# Nanobody replacements against a peptidase M48 domain-containing protein

The target, a peptidase M48 domain-containing protein from Burkholderiaceae: MKNFFARATPWHTVQTGDLMGHLTSSEQAAVIAHERGHLAHWHAEKRLMWFLTLAVFWNWHGFLKMCERQELEADGYAISCGHGRGLRMFLIKHGSRRKHLGYPCLHKRLEALDVR

The starting nanobody, numbered sequentially along its chain: QVQLQESGGGLVQAGGSLRLSCTTSGFTSDNYPISWFRQAPGEEREFVGAIVAGGGYTDYADSVKGRFTISRDNAKNTFYLQMNSLKTEDTAVYYCAALYFDYDRYRGRYYRLYWGQGTQVTVSS

Structure prediction before any mutation:
């Protein structure tokens, strides 16, 4: 069972999980666009460089800040593809209210997605 | 003030090629996505493709993948949409859009999409 919505893979593809069936078409497209934003901005490769240079062990706080910025960049990519509203609706319905390391809080993401 | 202007639209025969240009100005950063959209009469605006400035990475809608290519002139604030193997269903007004971070003292930092005026592409059979 693939208990997730979508994720970017190391092969520069977007893998969908079983939870995608719970989303509207607009929300599905937005989640996919967000994951494609990680690919477009080379987020996995940038994170890998921090591990290969051991920077993650010397500057853990900086690594977490980079991960948070990368999530906002992926949200921005979804906006640039016309999926900002769909992503906002996805976060309203399914966004985690728990604080997760390396992720901006839900409130910050929702404010940033209020595209006029 | 952020501005975008499209050019290069026109009439072209099916199977032909056309290159659109998008010139940008007023940006304070060069790490922003540039995207192309199109809108046929009576239809909603449709995503065509995107490029992240400075990264070289591109992404395309399935309907144009393999036929359209987005590129950037590194010496200019100009982005291109090269359209090959054009079909009649590609007929539309083409828009470029730029994602920009802006500041609002009430909201703080937020995203804003800026749109060009559009350029007409007509593909005849």

All structures and binding outcomes here come from computation, not from measurement.

## 1. What does A50E/L99S do to the starting design?

The starting design is our first reference, the best design so far. It cannot be placed reliably on the target, so its A50 in CDR2 and L99 in CDR3 have no known partners. Predicted affinity falls. The mutant cannot be placed either, which leaves no contacts to explain why.

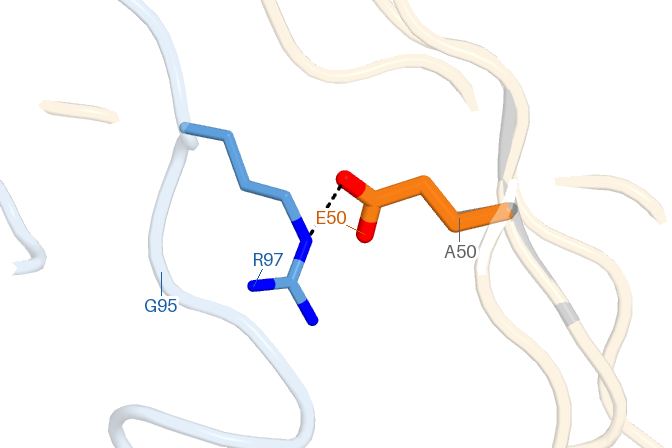
A50E near target G95 and R97, with the old binder overlaid on the new pose: old side chain gray, new one orange, target residues blue. Throughout, dashed lines are the polar contacts of just the one model drawn; only those that persist from model to model count as bonds in the text.

## 2. How does P33I/G55N/L113K compare?

These replacements lie in CDR1, CDR2 and CDR3 respectively, again with no known contacts beforehand. Predicted affinity rises sharply, and this mutant becomes the reference.

The binder now has a well-defined position. Its I33 rests against target Y77 and S80, its N55 hydrogen-bonds to the backbone of target A40, and its K113 grazes target I79, V115 and R116. Added packing and hydrogen bonding plausibly help, but no single replacement can take the credit.

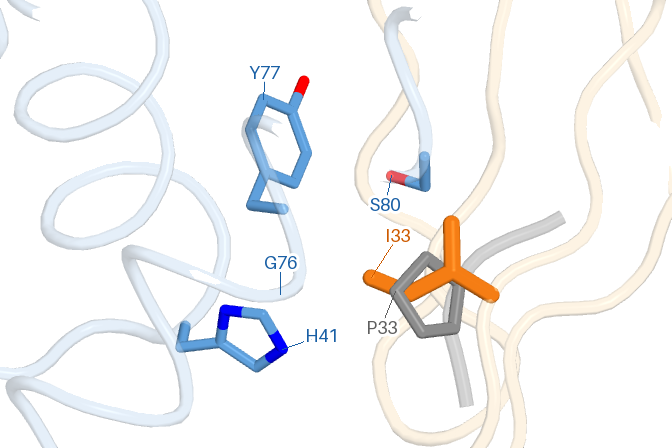
P33I beside target H41, G76, Y77 and S80.

## 3. What happens with S35D/Y110R/Y111F?

In CDR1, S35 hydrogen-bonds to the backbone of target S80. In CDR3, Y110 leans on target R116, while Y111 covers target G76, I79 and A112, hydrogen-bonds to the L72 backbone and pairs backbones with R116.

Predicted binding is greatly reduced, and the binder's placement becomes uncertain. Phenylalanine lacks tyrosine's hydroxyl, and aspartate cannot donate a hydrogen bond as serine does, so lost bonds to the target backbone may be responsible.

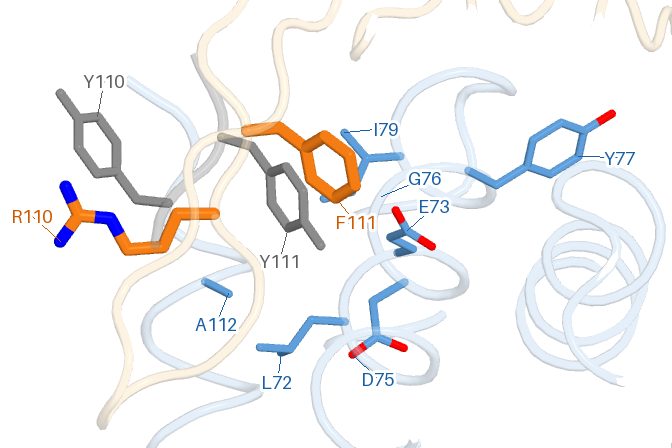
Y111F and Y110R, overlaid on the earlier pose, near target L72, G76, I79 and A112.

## 4. How does CDR2 respond to N55Y/Y57D?

Binder N55 bonds to the backbone of target A40, and binder Y57 lies against L39 and A40 in a target helix. The mutant is expected to be a much weaker binder and has no dependable pose. It probably suffers from crowding a small polar site, putting a charge against nonpolar side chains, or both.

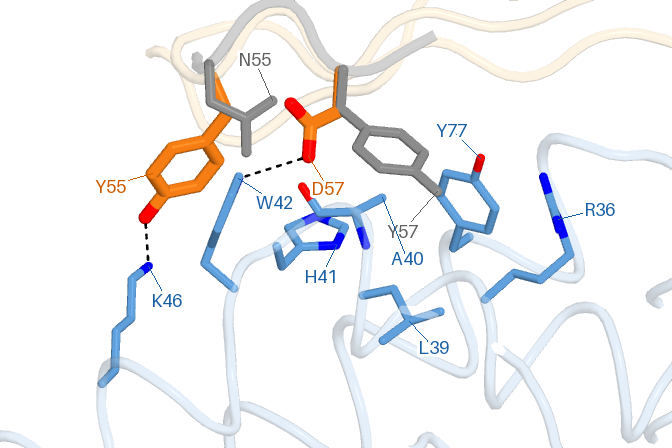
Y57D and N55Y with target R36, L39, A40 and W42.

## 5. Does L99M make a difference?

L99 in CDR3 sits on target G76, I79 and S80. Predicted binding is essentially unchanged, so the reference keeps leucine. Methionine retains only the contact with I79, suggesting that a flexible hydrophobic side chain reaching that residue can be enough.

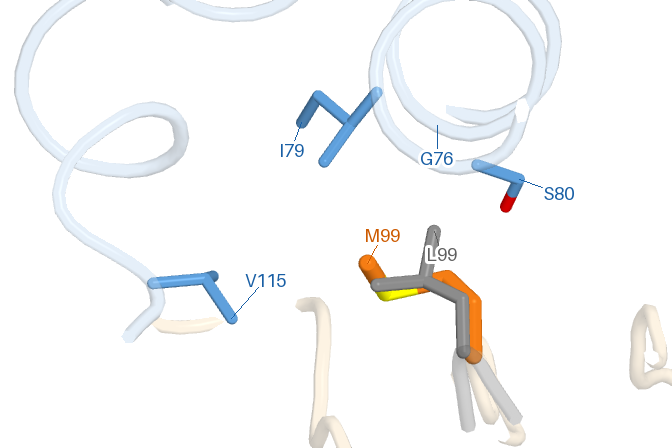
L99M facing target G76, I79, S80 and V115.

## 6. What is the effect of D30S?

D30 in CDR1 has no lasting contact with the target. Predicted affinity stays about level, and the replacement is not kept. Serine finds no partner either, as might be expected outside the interface. Binder Y57 loses its contact with target L39, at no apparent cost.

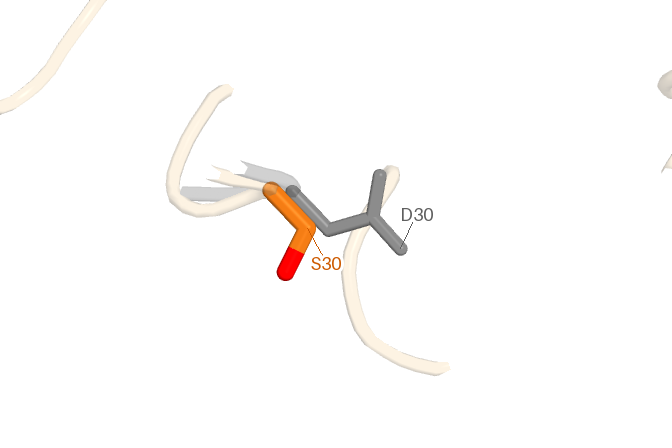
D30S, with no target residue near enough to draw.

## 7. What does the isomer swap I33L do?

I33 in CDR1 presses against target Y77 and S80. Leucine is expected to reduce affinity, so isoleucine stays. Both side chains touch the same residues, so the contacts do not explain the drop. Leucine's different branching may fit the space less comfortably.

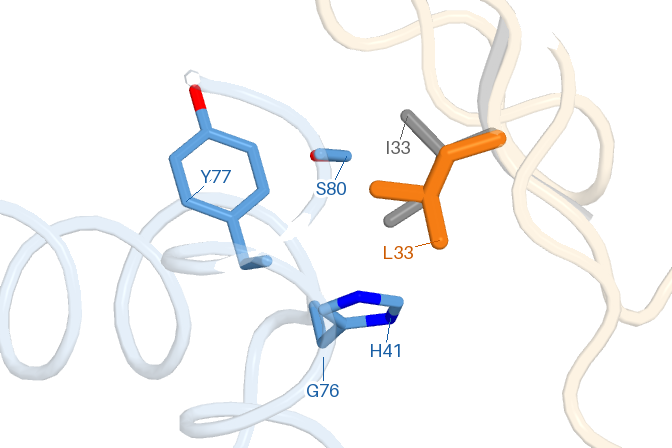
I33L next to target H41, G76, Y77 and S80.

## 8. How does CDR3 take F101R/Y110P?

Binder F101 lies against target E73, and binder Y110 against target R116. Predicted binding is improved, making this the new reference.

R101 only brushes target L72, while P110 settles on target A112. Proline may suit that small nonpolar residue and stiffen the loop, though the two replacements cannot be judged separately.

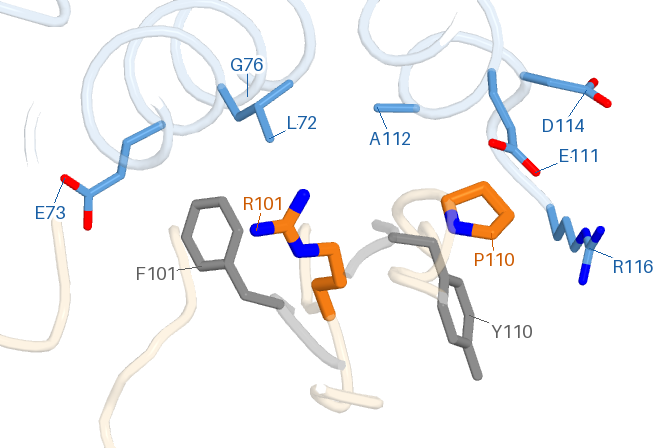
Y110P and F101R among target L72, E73, A112 and R116.

## 9. What follows from N31P/L99I?

N31 in CDR1 makes glancing contact with target E73, and L99 in CDR3 still covers target G76, I79 and S80. Predicted affinity falls steeply, and no reliable complex emerges. Proline could distort CDR1, or isoleucine's branch near the backbone could fit poorly where leucine and methionine are accepted.

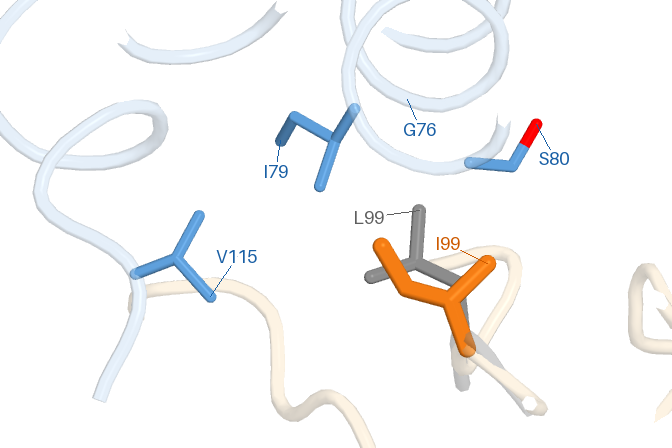
L99I alongside target G76, I79, S80 and V115.

## 10. Where does L99R/Y111F lead?

Both CDR3 residues touch target G76 and I79. L99 also meets target S80, and Y111 hydrogen-bonds to the target backbone at L72 and R116. The pair is expected to reduce affinity greatly, and the pose is no longer well defined.

Arginine brings a charge to a largely nonpolar patch, and phenylalanine again removes the hydroxyl. Either could be the cause, since Y111F has no mutant of its own.

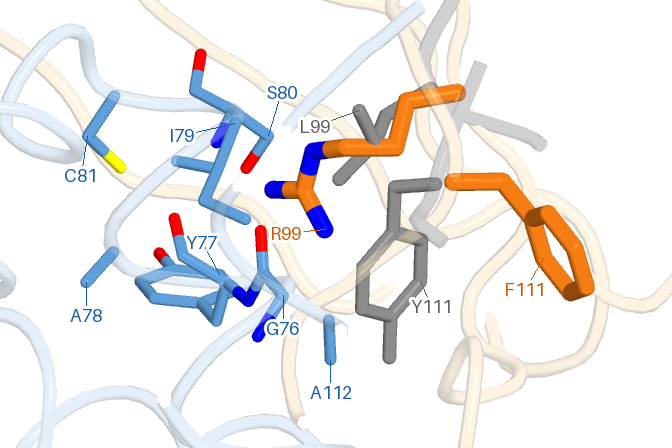
L99R and Y111F, superposed on the earlier pose, with target G76, I79, S80 and A112.

## 11. Does reverting with K113L matter?

In the current reference, K113 in CDR3 hydrogen-bonds to the backbone of target I79. Predicted binding is about the same, and lysine stays.

Leucine packs against I79 instead, while binder L99 loses that contact. Binder R101 gains a hydrogen bond to target H41, binder Y103 reaches target L72, and binder K65 no longer sits near the like-charged target R36. These shifts may balance out, and lysine appears dispensable here.

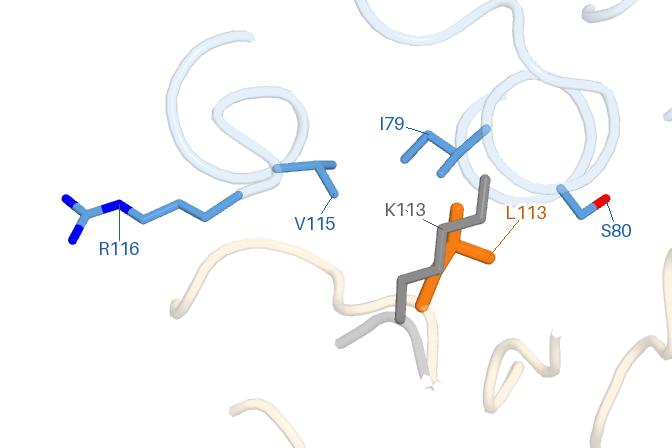
K113L near target I79, S80, V115 and R116.

## 12. What about Y100E/R107Y/K113L?

This mutant again replaces the lysine bonded to target I79, along with Y100 and R107, CDR3 residues without persistent target contacts. Predicted binding is reduced.

E100 and Y107 find no partners, and L113 just skims target V115 and R116. Binder R101 gains a salt bridge to target E73, among other new contacts, while binder L99 loses target S80. The contacts give no clear explanation. Since K113L alone is neutral, the other replacements may be affecting the loop's shape or charge.

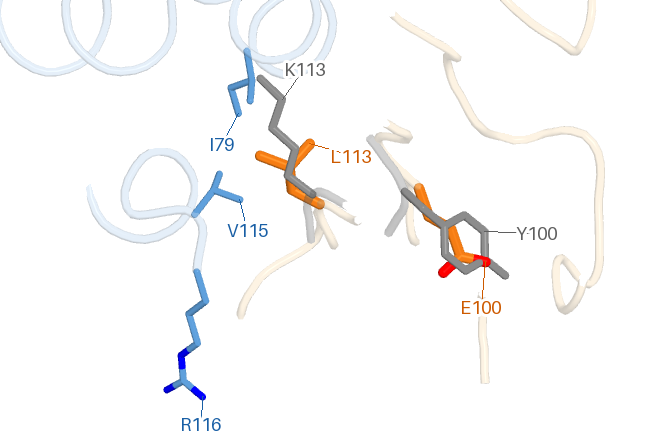
K113L and Y100E with target I79, V115 and R116.

## 13. How does Y57V/R112K fare?

Y57 in CDR2 spans target L39 and A40, whereas R112 in CDR3 only grazes target V115 and R116. Predicted affinity falls a long way.

V57 reaches A40 alone, and K112 has no regular partner. Losing the broad aromatic ring seems the likelier cause, because the other replacement conserves charge at a marginal contact, but neither is tested alone.

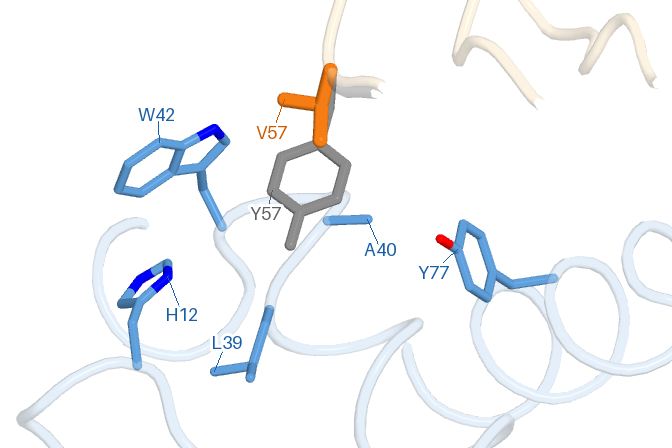
Y57V beside target L39, A40, W42 and Y77.

## 14. What comes of S35D/N55T/D59N?

Binder S35 and N55 bond to the target backbone at S80 and A40. D59 in CDR2 forms a salt bridge with target R36 and a hydrogen bond with target Y77. This mutant is expected to be a far weaker binder, and its position on the target is unresolved.

Each replacement could disrupt a polar contact: position 35 loses its donor, position 55 gets shorter, and position 59 loses its negative charge.

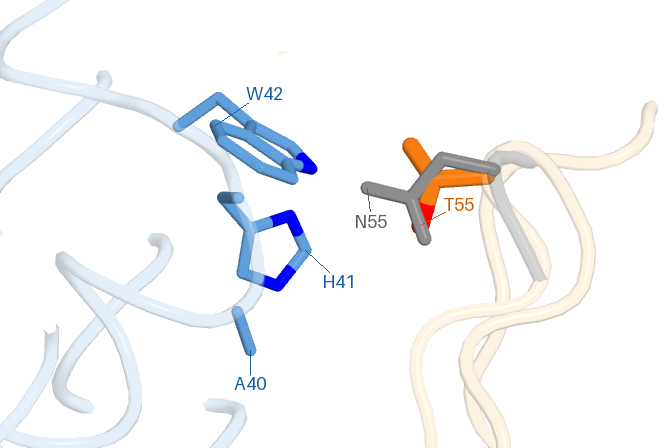
N55T, overlaid on the earlier pose, near target A40, H41 and W42.

## 15. What does D59A/P110A change?

D59 in CDR2 engages target R36 and Y77, and P110 in CDR3 rests on target A112. Predicted binding is strongly reduced, with no trustworthy pose.

Alanine can neither form a salt bridge nor restrain a loop as proline does. Both mutants lacking D59 do badly, which suggests that its charge matters, although both carry other replacements.

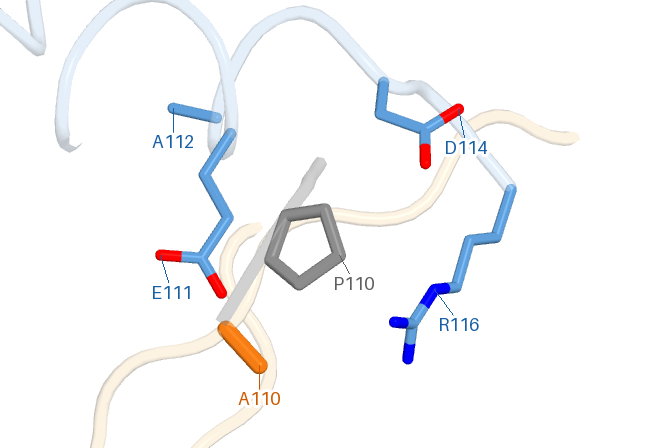
P110A, superposed on the earlier pose, by target E111, A112, D114 and R116.

## 16. How does R101W affect the complex?

In the reference, R101 in CDR3 makes only light contact with target L72. Tryptophan is expected to enhance affinity, and the mutant takes over as the reference.

W101 lies against target H41, where its large ring probably offers the histidine a better packing surface. The binder's Y57 also gains target W42 and its Y103 gains target R69 and L72, while its V52 gives up target H41 and Y77. Some of the benefit may come from this rearrangement.

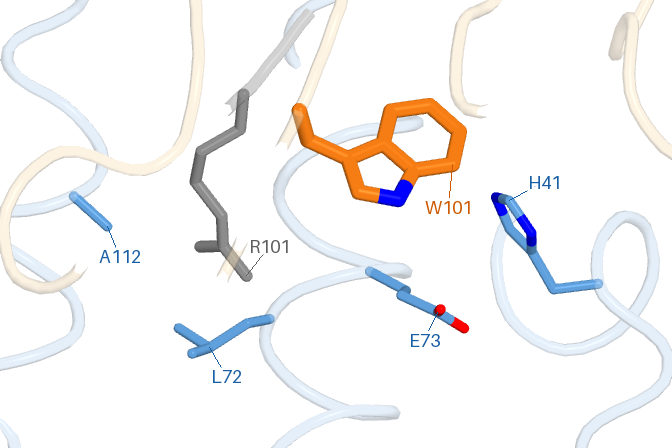
R101W among target H41, L72, E73 and A112.

## 17. What does I33S/S35T do in CDR1?

Binder I33 contacts target Y77 and S80, and binder S35 bonds to the S80 backbone. Predicted affinity hardly moves, so the reference stands.

S33 makes only faint contact with S80, but T35 keeps the hydrogen bond and adds packing on that residue. Threonine's extra methyl group may offset some of what is lost at position 33.

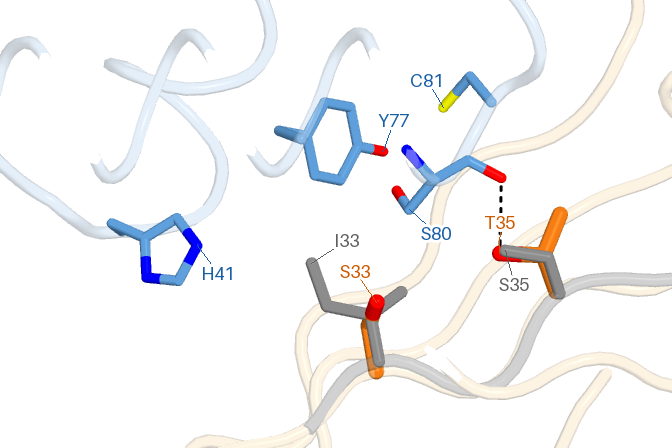
I33S and S35T with target H41, Y77, S80 and C81.

## 18. What results from I34L/D104G/R109G?

I34 in CDR1 has no consistent target contact. In CDR3, D104 forms a salt bridge with target R69, while R109 forms one with target D114, touches E111 and lies near the like-charged R116. Predicted affinity falls markedly.

None of the new residues holds on to the target. Packing shifts elsewhere too, with binder V52 regaining target H41 and Y77 and binder Y57 losing target W42. The missing salt bridges and a floppier, glycine-rich loop are both plausible causes.

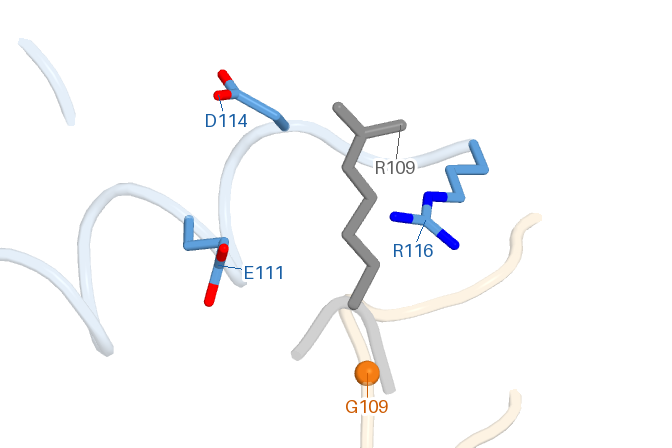
R109G opposite target E111, D114 and R116.

## What this target wants from a binder

The best design overall is mutant 16, which carries P33I/G55N/F101W/Y110P/L113K relative to the start. It is expected to be a far stronger binder, and its interface is modelled with confidence.

Its sequence: QVQLQESGGGLVQAGGSLRLSCTTSGFTSDNYIISWFRQAPGEEREFVGAIVAGNGYTDYADSVKGRFTISRDNAKNTFYLQMNSLKTEDTAVYYCAALYWDYDRYRGRPYRKYWGQGTQVTVSS

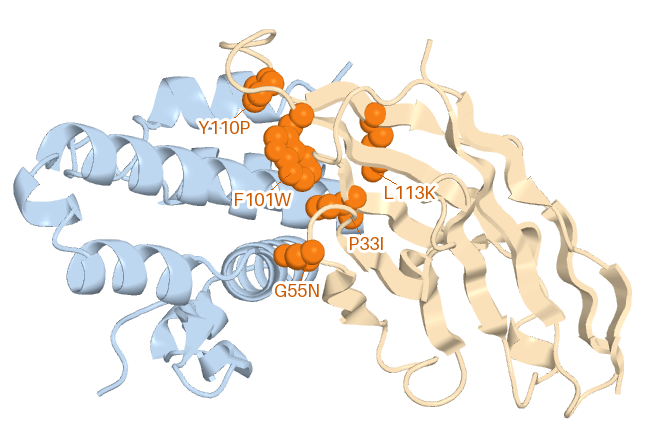
The whole final complex, with the target pale blue, the binder pale orange and side chains that differ from the start as orange spheres.

The predictions favor nonpolar cover for the target helix bearing G76, Y77, I79 and S80. On the binder, that means leucine or methionine at 99 and tyrosine at 111, whose hydroxyl also bonds to the target backbone. Isoleucine suits position 33 alongside a small hydroxyl side chain at 35, although the S33 and T35 pair does about as well. Binder framework residues F37 and F47, never varied, extend the packing to target C81.

Around target L39 to W42, the preferred binder has large aromatics at 57 and 101 and a hydrogen-bonding asparagine at 55. Its D59, D104 and R109 supply opposite charges for target R36, R69 and D114. Its Y103 lies along target R69, L72 and E73, and its P110 sits on target A112. Binder positions 30 and 113 each tolerate the alternative tested alone.

The predictions argue against leucine at 33. With less certainty, because these replacements come in groups, they also discourage charge at 35 or 99, shrinking Y57, removing the Y111 hydroxyl and giving up the salt bridges.